Q: A phenylalanine sits in a loop near the start of my target, a phage gp36-like protein from Sporomusaceae. How does my nanobody meet it?

Target: MIYCFIDDIRDELLKKLVTEDDLQEAGNEIDDLARSLNVNPAKIPNPAPNTVKKLAAALTLTITARNSSLMNASGDGEDAYEKKRQVWAKEVDRLSRMITPELLLGGNPPEKRRFPMTVEMKRA

Starting nanobody: QVQLVESGGGLVQAGGSLRLSCAASGSIISTGLTGWYRQAPGKQRELVAAILSNGNIQYADSVKGRFTLSRDNAKNTVYLQMNSLKPEDTAVYYCNVQRGSSYWGQGTQVTVSS

Predicted structure:
Amino acid sequence: MIYCFIDDIRDELLKKLVTEDDLQEAGNEIDDLARSLNVNPAKIPNPAPNTVKKLAAALTLTITARNSSLMNASGDGEDAYEKKRQVWAKEVDRLSRMITPELLLGGNPPEKRRFPMTVEMKRA
Amino acid sequence: QVQLVESGGGLVQAGGSLRLSCAASGSIISTGLTGWYRQAPGKQRELVAAILSNGNIQYADSVKGRFTLSRDNAKNTVYLQMNSLKPEDTAVYYCNVQRGSSYWGQGTQVTVSS
Repeated sequence: MIYCFIDDIRDELLKKLVTEDDLQEAGNEIDDLARSLNVNPAKIPNPAPNTVKKLAAALTLTITARNSSLMNASGDGEDAYEKKRQVWAKEVDRLSRMITPELLLGGNPPEKRRFPMTVEMKRA
Repeated sequence: QVQLVESGGGLVQAGGSLRLSCAASGSIISTGLTGWYRQAPGKQRELVAAILSNGNIQYADSVKGRFTLSRDNAKNTVYLQMNSLKPEDTAVYYCNVQRGSSYWGQGTQVTVSS
């Protein structure tokens, strides 16, 4: 599933290099994350929740930057693409930690939970 | 230059049908991520349906089961068959192709009266 499109991309250097395969690979990683959380990816809303779209964009940019860095292999140490890959990989890590089954489903809980109202709102 | 031209919009009663067409001046529809977006007044542009280069189709939840996206590669044209139209489908519909760059048509108005 594709969760973000080129117009969702905010990095102007990498945006020009993004391929459909990069978008699909990022979507496959989100599908795998959803399955690891016992969420059927087919239940994720379309359009996806904003945090999921942001994660898809960051994953796409990480993939694009990795692929572009490999094609630009020089002996000068880190190139601009490798630096961008590192930036976007950190963003992927940050956003991935925010993903919950509820967030994937658009804020709807995947199951009913019986908690006091003052307790159940302690996480995103 | 690549140009996308939408057609087939208009006024229709709720429950009615329309067929939108998007013709390209190049062969980009067969090799690009192609789809339809819509924008209602005061709202952000949203994806309606997209067809991937491998033929897979994604629909927004709000149109799934009512709208059908199809592609004719020989005519370099993509179609959106819209059935069971509702007033909330009222919007300007834009054709989009994403292949290295993002290409947009000028839009076609769809108005669904109750």

A: Every structure and binding outcome here is predicted, not measured. Numbering runs sequentially along each chain, without an antibody scheme. That phenylalanine, F5, lies against binder L33, L47 and A50. CDR2 also reaches target I2, E20 and N46, while binder Q98 and W104 meet target I6 and D7. Each candidate is compared with the incumbent, the best design so far.

Q: Binder L52, in CDR2, rests against target I2 and E20. Is it true that L52→I would leave binding unaffected?

A: No, predicted binding drops. Isoleucine touches the same two residues, so the contacts don't explain it. Branching nearer the backbone may fit less comfortably.

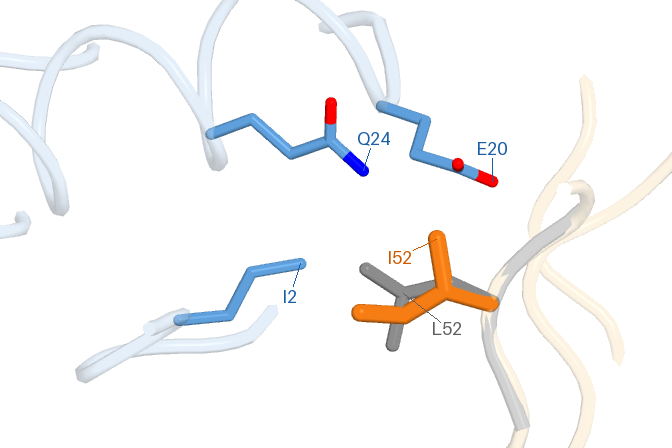
L52→I beside target I2, E20 and Q24, with the old side chain gray, the new one orange and target residues blue. The close-ups each come from a single predicted structure, whose polar contacts are dashed; the discussion ignores those that don't recur across predictions.

Q: Binder A50, also in CDR2, touches target F5. Is A50→P likely to strengthen binding?

A: Yes, the prediction improves, making this the incumbent. Proline keeps the F5 contact, and the backbone of binder Q58 gains a hydrogen bond to target N46. The ring may offer F5 more nonpolar surface while steadying CDR2.

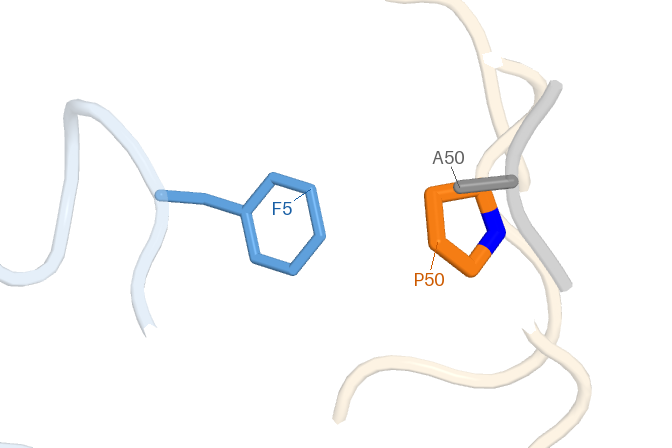
A50→P beside target F5.

Q: I can only afford improvements. Binder L33, in CDR1, contacts target F5, while S101, in CDR3, has no steady partner. Does L33→I with S101→D qualify?

A: It qualifies; predicted binding goes up, and both changes carry forward. I33 touches target E20 as well as F5, D101 grazes target K16, and binder Q98 adds a hydrogen bond to the target's D7 backbone. Better packing or an acid near lysine could help, but neither change is isolated.

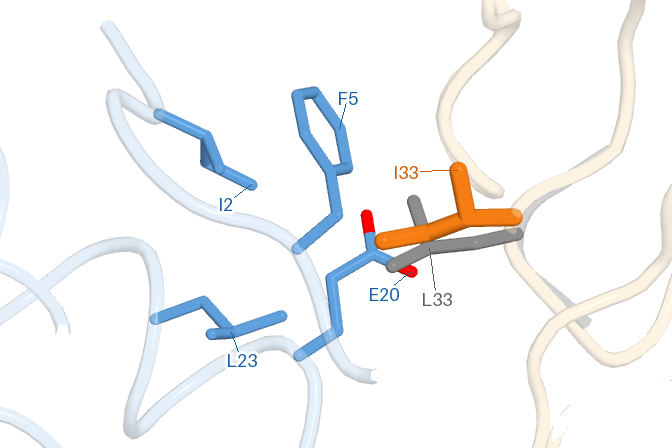
L33→I beside target I2, F5, E20 and L23.

Q: Binder Q98, in CDR3, lies against target I6 and D7 and hydrogen-bonds to their backbone. With Q98→R, would the complex be more or less stable?

A: Much less stable, by prediction. No reliable binding arrangement emerges. Arginine is longer and charged, and probably cannot reproduce the amide's fit against that backbone.

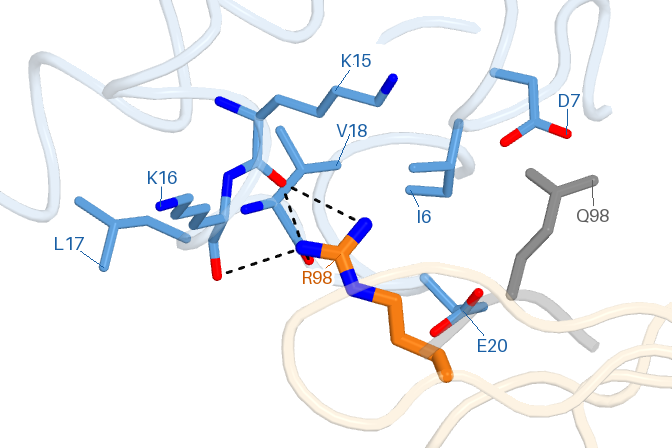
Q98→R with target I6, D7, K15 and K16.

Q: In the incumbent, binder L52 leans on target I2. Tell me what L52→R does to affinity.

A: It lowers predicted affinity sharply. The nanobody docks differently, with R52 against target L17, S68 and Y81 and hydrogen-bonded to the S68 backbone. A long, charged side chain probably suits the nonpolar spot beside I2 poorly.

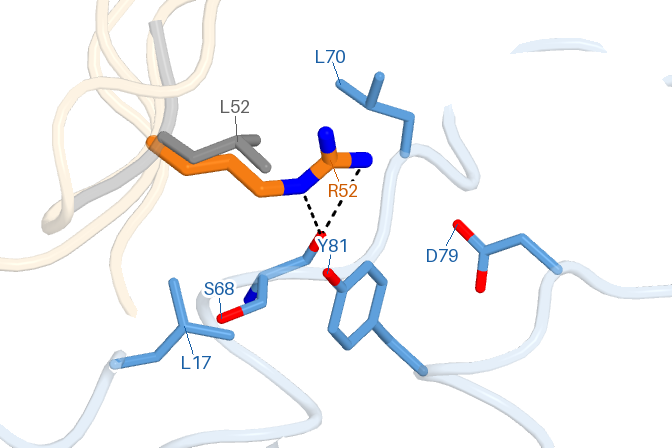
L52→R with target L17, S68 and Y81.

Q: Binder D101 only brushes target K16. Is D101→E a gain, a loss or neutral?

A: Neutral in the prediction, so aspartate stays. Glutamate keeps the charge but finds no steady partner, suggesting that this light contact matters little.

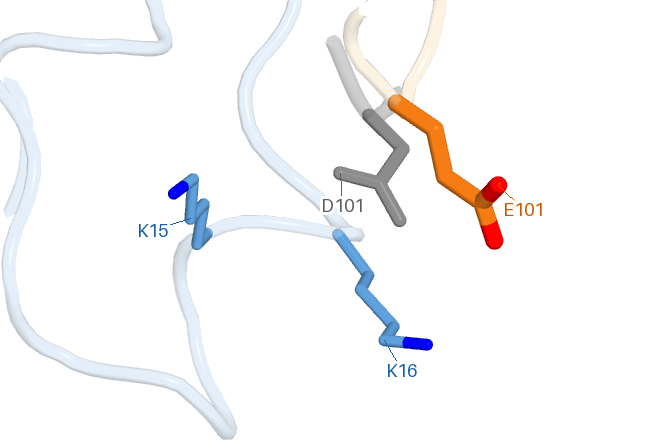
D101→E near target K15 and K16.

Q: Binder I33 sits against target F5 and E20. Would I33→P leave binding unaffected?

A: No, predicted binding falls steeply, and the complex cannot be modelled with confidence. Proline has less reach and no backbone NH, so it may both lose packing and distort the end of CDR1.

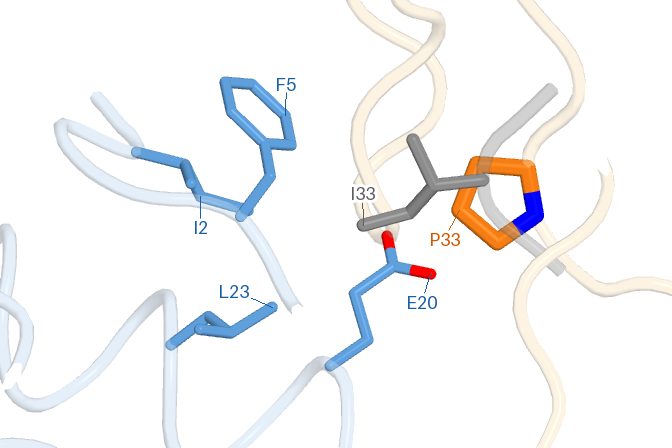
I33→P with target I2, F5, E20 and L23.

Q: Binder Y59, in CDR2, hydrogen-bonds through its backbone to target N46. Is Y59→Q likely to strengthen binding?

A: No, it is predicted to weaken it greatly. That hydrogen bond survives, so the contacts offer no explanation. Perhaps the aromatic ring supports the nanobody's own structure here.

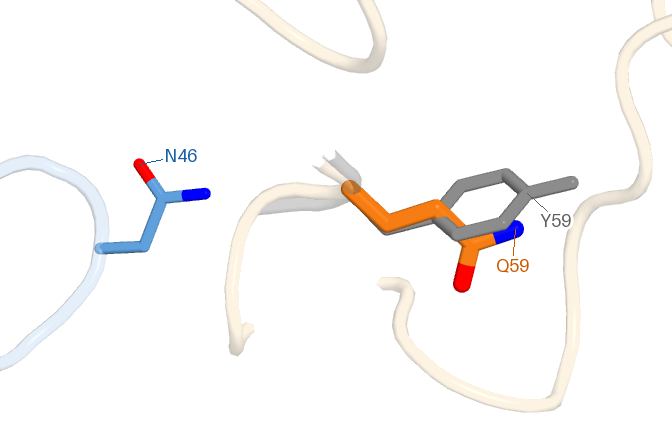
Y59→Q beside target N46.

Q: Binder S102, in CDR3, touches and hydrogen-bonds to target D7. Does S102→G earn a place in my budget?

A: It doesn't; predicted binding is flat, and serine stays. Glycine has no steady contact, and binder Q98 loses its bond to the D7 backbone. However, binder Y37, Q98 and D101 pick up contacts with target D7, F5 and K16 respectively, which may compensate.

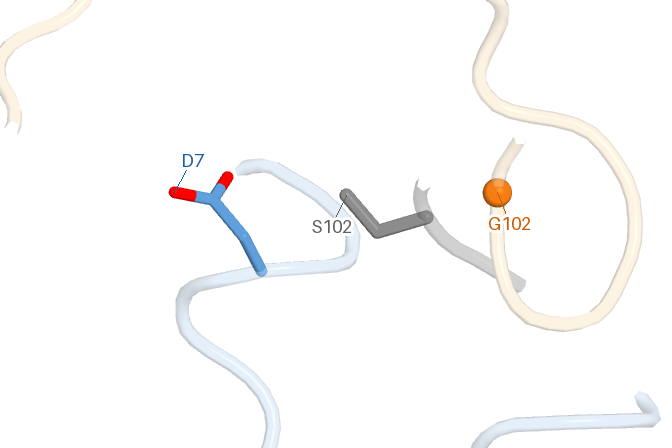
S102→G beside target D7.

Q: Binder G100, in CDR3, skims target I6, K15 and K16. Would G100→N make the complex more or less stable?

A: About equally stable in the model, so the incumbent stands. Asparagine grazes the same residues plus target V18. This edge seems to have room for a side chain without rewarding this one.

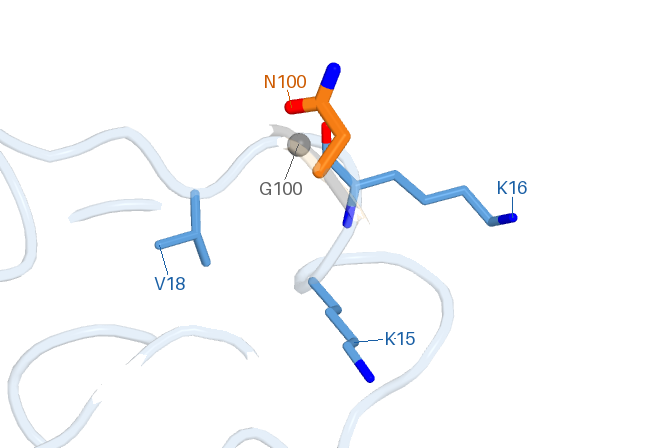
G100→N near target K15, K16 and V18.

Q: Binder Q58, in CDR2, touches target M1 and hydrogen-bonds to the I2 backbone, while its own backbone bonds to N46. What does Q58→Y do to affinity?

A: It raises predicted affinity, and Y58 joins the incumbent. Tyrosine gives up the bond to I2 but lies against M1, I2 and F5, keeping the N46 bond. Binder I33 also reaches target I6. Covering this nonpolar patch with a ring plausibly outweighs the lost bond.

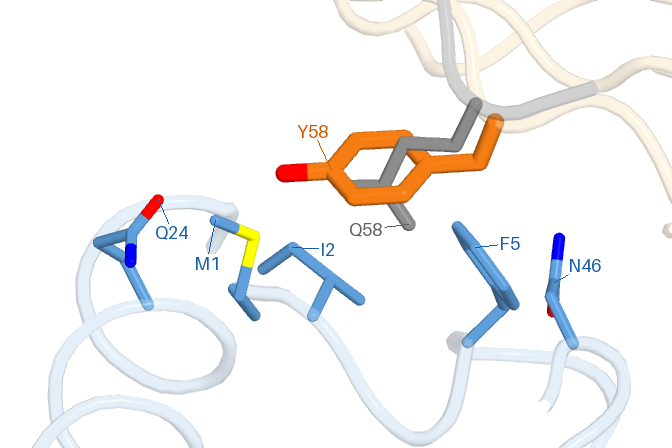
Q58→Y beside target M1, I2, F5 and N46.

Q: Binder N54, in CDR2, makes only glancing contact with target E20. How would you label N54→E: gain, loss or neutral?

A: A large predicted loss. The nanobody shifts, and E54 has no steady partner. Repulsion from E20 is a plausible cause, though an altered loop shape could contribute.

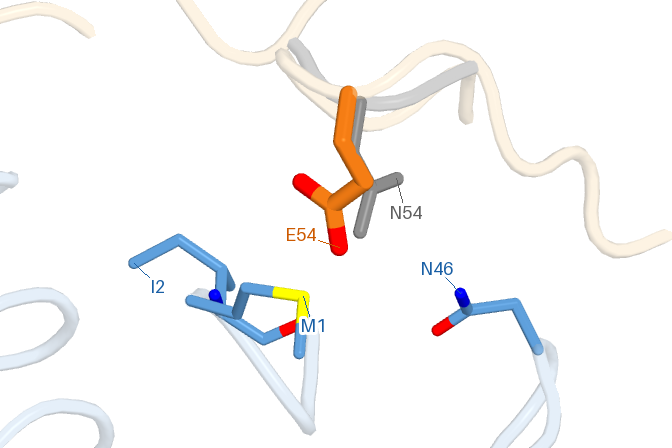
N54→E with target M1, I2 and N46.

Q: Binder G32, in CDR1, brushes target E20, and Q98 holds the backbone of target I6 and D7. Would G32→N with Q98→R leave binding unaffected?

A: No, predicted binding drops heavily. The nanobody settles differently, with N32 grazing target R66 and R98 against target E25 and N28. Q98→R alone is already very damaging in the predictions, so this says little about N32.

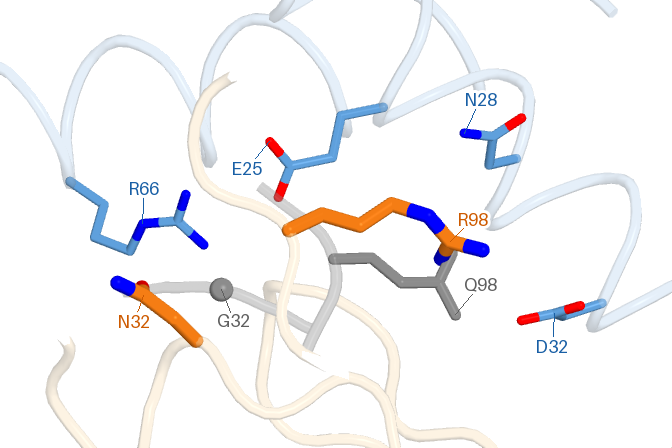
G32→N and Q98→R with target E25, N28, D32 and R66.

Q: Binder P50 rests on target F5. Is P50→T likely to strengthen binding?

A: No, the prediction is weaker. Threonine still touches F5, but binder Y58 loses its backbone bond to target N46. A polar, branched side chain may suit this spot less well than proline or alanine.

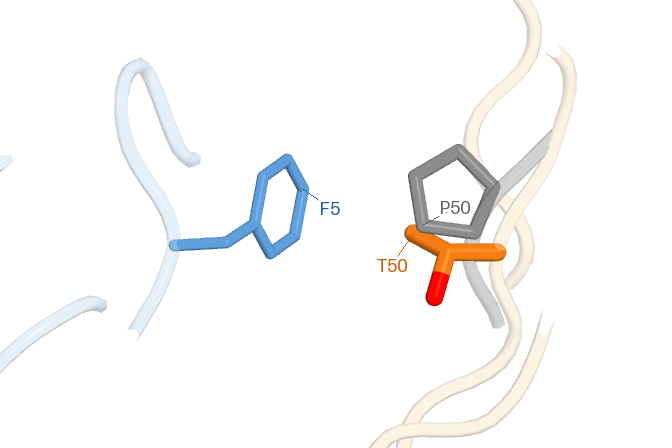
P50→T beside target F5.

Q: Binder P50 touches target F5, and Y58 covers M1, I2 and F5 while bonding to N46. Does reverting both, P50→A with Y58→Q, qualify as an improvement?

A: It doesn't; predicted binding is about level, so the incumbent stays. A50 still touches F5. Q58 touches M1 and regains the I2 backbone bond, but the bond from position 58 to N46 goes, as does binder I33's contact with target I6. The contacts don't explain why undoing two earlier gains costs so little. Their benefits may depend on context and should not simply be added.

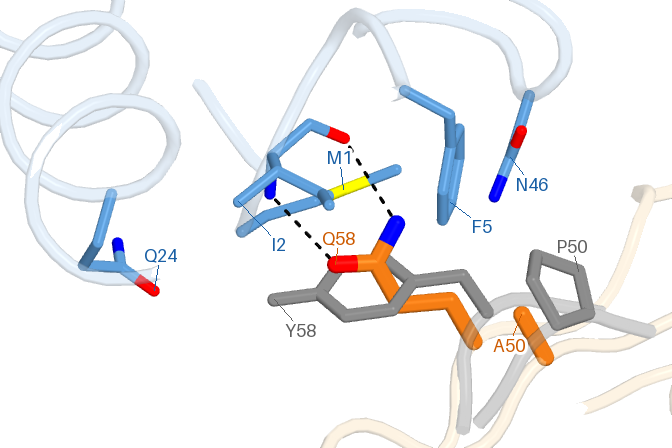
P50→A and Y58→Q beside target M1, I2, F5 and N46.

Q: Binder Q98 still contacts and hydrogen-bonds to target I6 and D7. Would Q98→S make the complex more or less stable?

A: Far less stable, as predicted, with no dependable docking. Serine can form hydrogen bonds but is probably too short to reach that backbone.

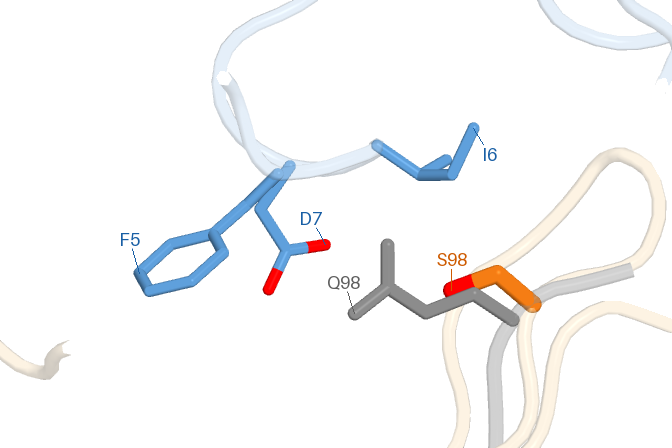
Q98→S with target F5, I6 and D7.

Q: Binder L52 now touches target I2, F5 and E20, and S102 bonds to target D7. What does L52→E with S102→K do to affinity?

A: Predicted affinity falls a long way, and no convincing complex appears. E52 would put an acid beside nonpolar residues and E20, which makes it a reasonable suspect. K102 is never tried alone, though, so the blame cannot be assigned.

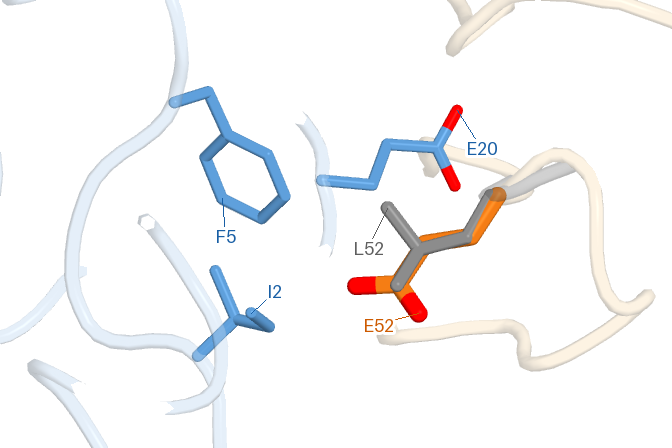
L52→E with target I2, F5 and E20.

Q: Binder Q98 both packs against target I6 and D7 and bonds to their backbone. Is Q98→I a gain, a loss or neutral?

A: A large predicted loss, with the nanobody's placement left uncertain. Isoleucine might suit I6, but its side chain cannot make those hydrogen bonds.

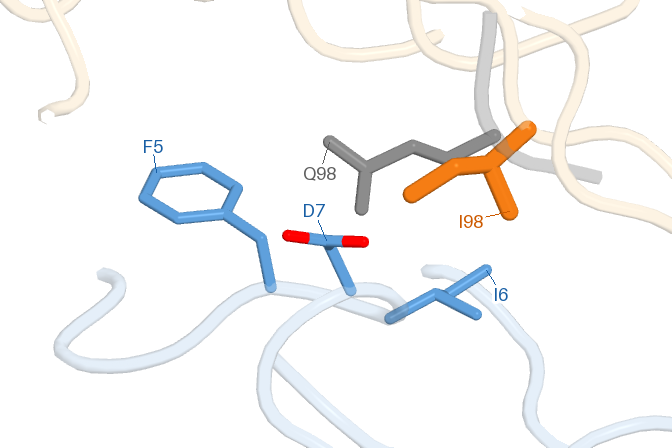
Q98→I with target F5, I6 and D7.

Q: Given those same contacts with target I6 and D7, would binder Q98→M leave binding unaffected?

A: No, predicted binding drops severely, again without a trustworthy complex. Methionine roughly matches glutamine's length but lacks the amide. Together with arginine, serine and isoleucine, this suggests that the position needs both the right reach and the right hydrogen-bonding group.

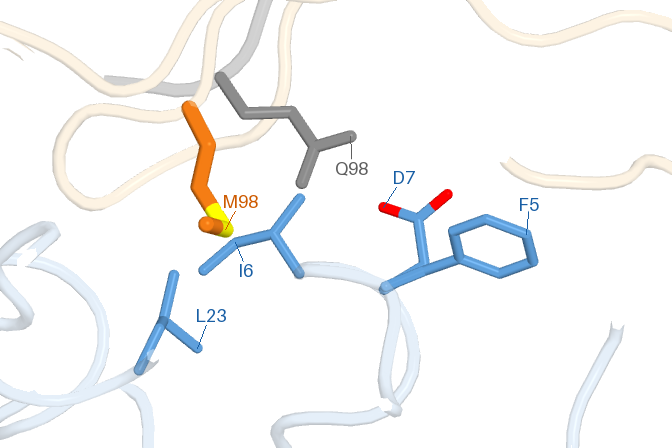
Q98→M with target F5, I6, D7 and L23.

Q: Which design comes out best overall?

A: The one carrying L33→I, A50→P, Q58→Y and S101→D. It is predicted to bind far better than the start, with a confidently modelled interface in which binder D101 forms salt bridges to target K15 and K16.

Final nanobody: QVQLVESGGGLVQAGGSLRLSCAASGSIISTGITGWYRQAPGKQRELVAPILSNGNIYYADSVKGRFTLSRDNAKNTVYLQMNSLKPEDTAVYYCNVQRGDSYWGQGTQVTVSS

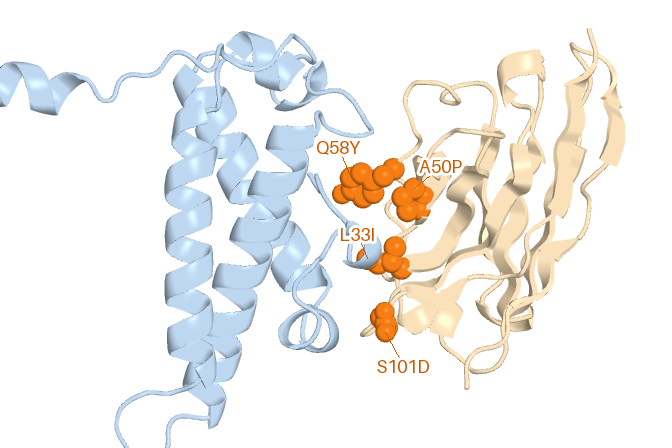
The final complex, with the target pale blue, the binder pale orange and side chains that differ from the start as orange spheres.

Q: What does this target want from a binder?

A: The predictions favor nonpolar cover for target F5 and its neighbors M1, I2 and I6, supplied by binder I33, L47, P50, L52 and Y58. Leucine is preferred at 52, while alanine at 50 with glutamine at 58 does about as well as proline with tyrosine.

They most clearly favor glutamine at 98, bonding to the backbone of target I6 and D7, and they prefer tyrosine to glutamine at 59. Binder S53 bonds to target E20, the stretch from 58 to 61 holds target N46, and W104 meets target D7, although S53, D61, W104 and L47 are never varied. Positions 100 to 102 look more forgiving, with either acid acceptable at 101 near the target's lysines.

The predictions argue against replacing Q98, and against charge at 52, glutamate at 54, proline at 33 and threonine at 50.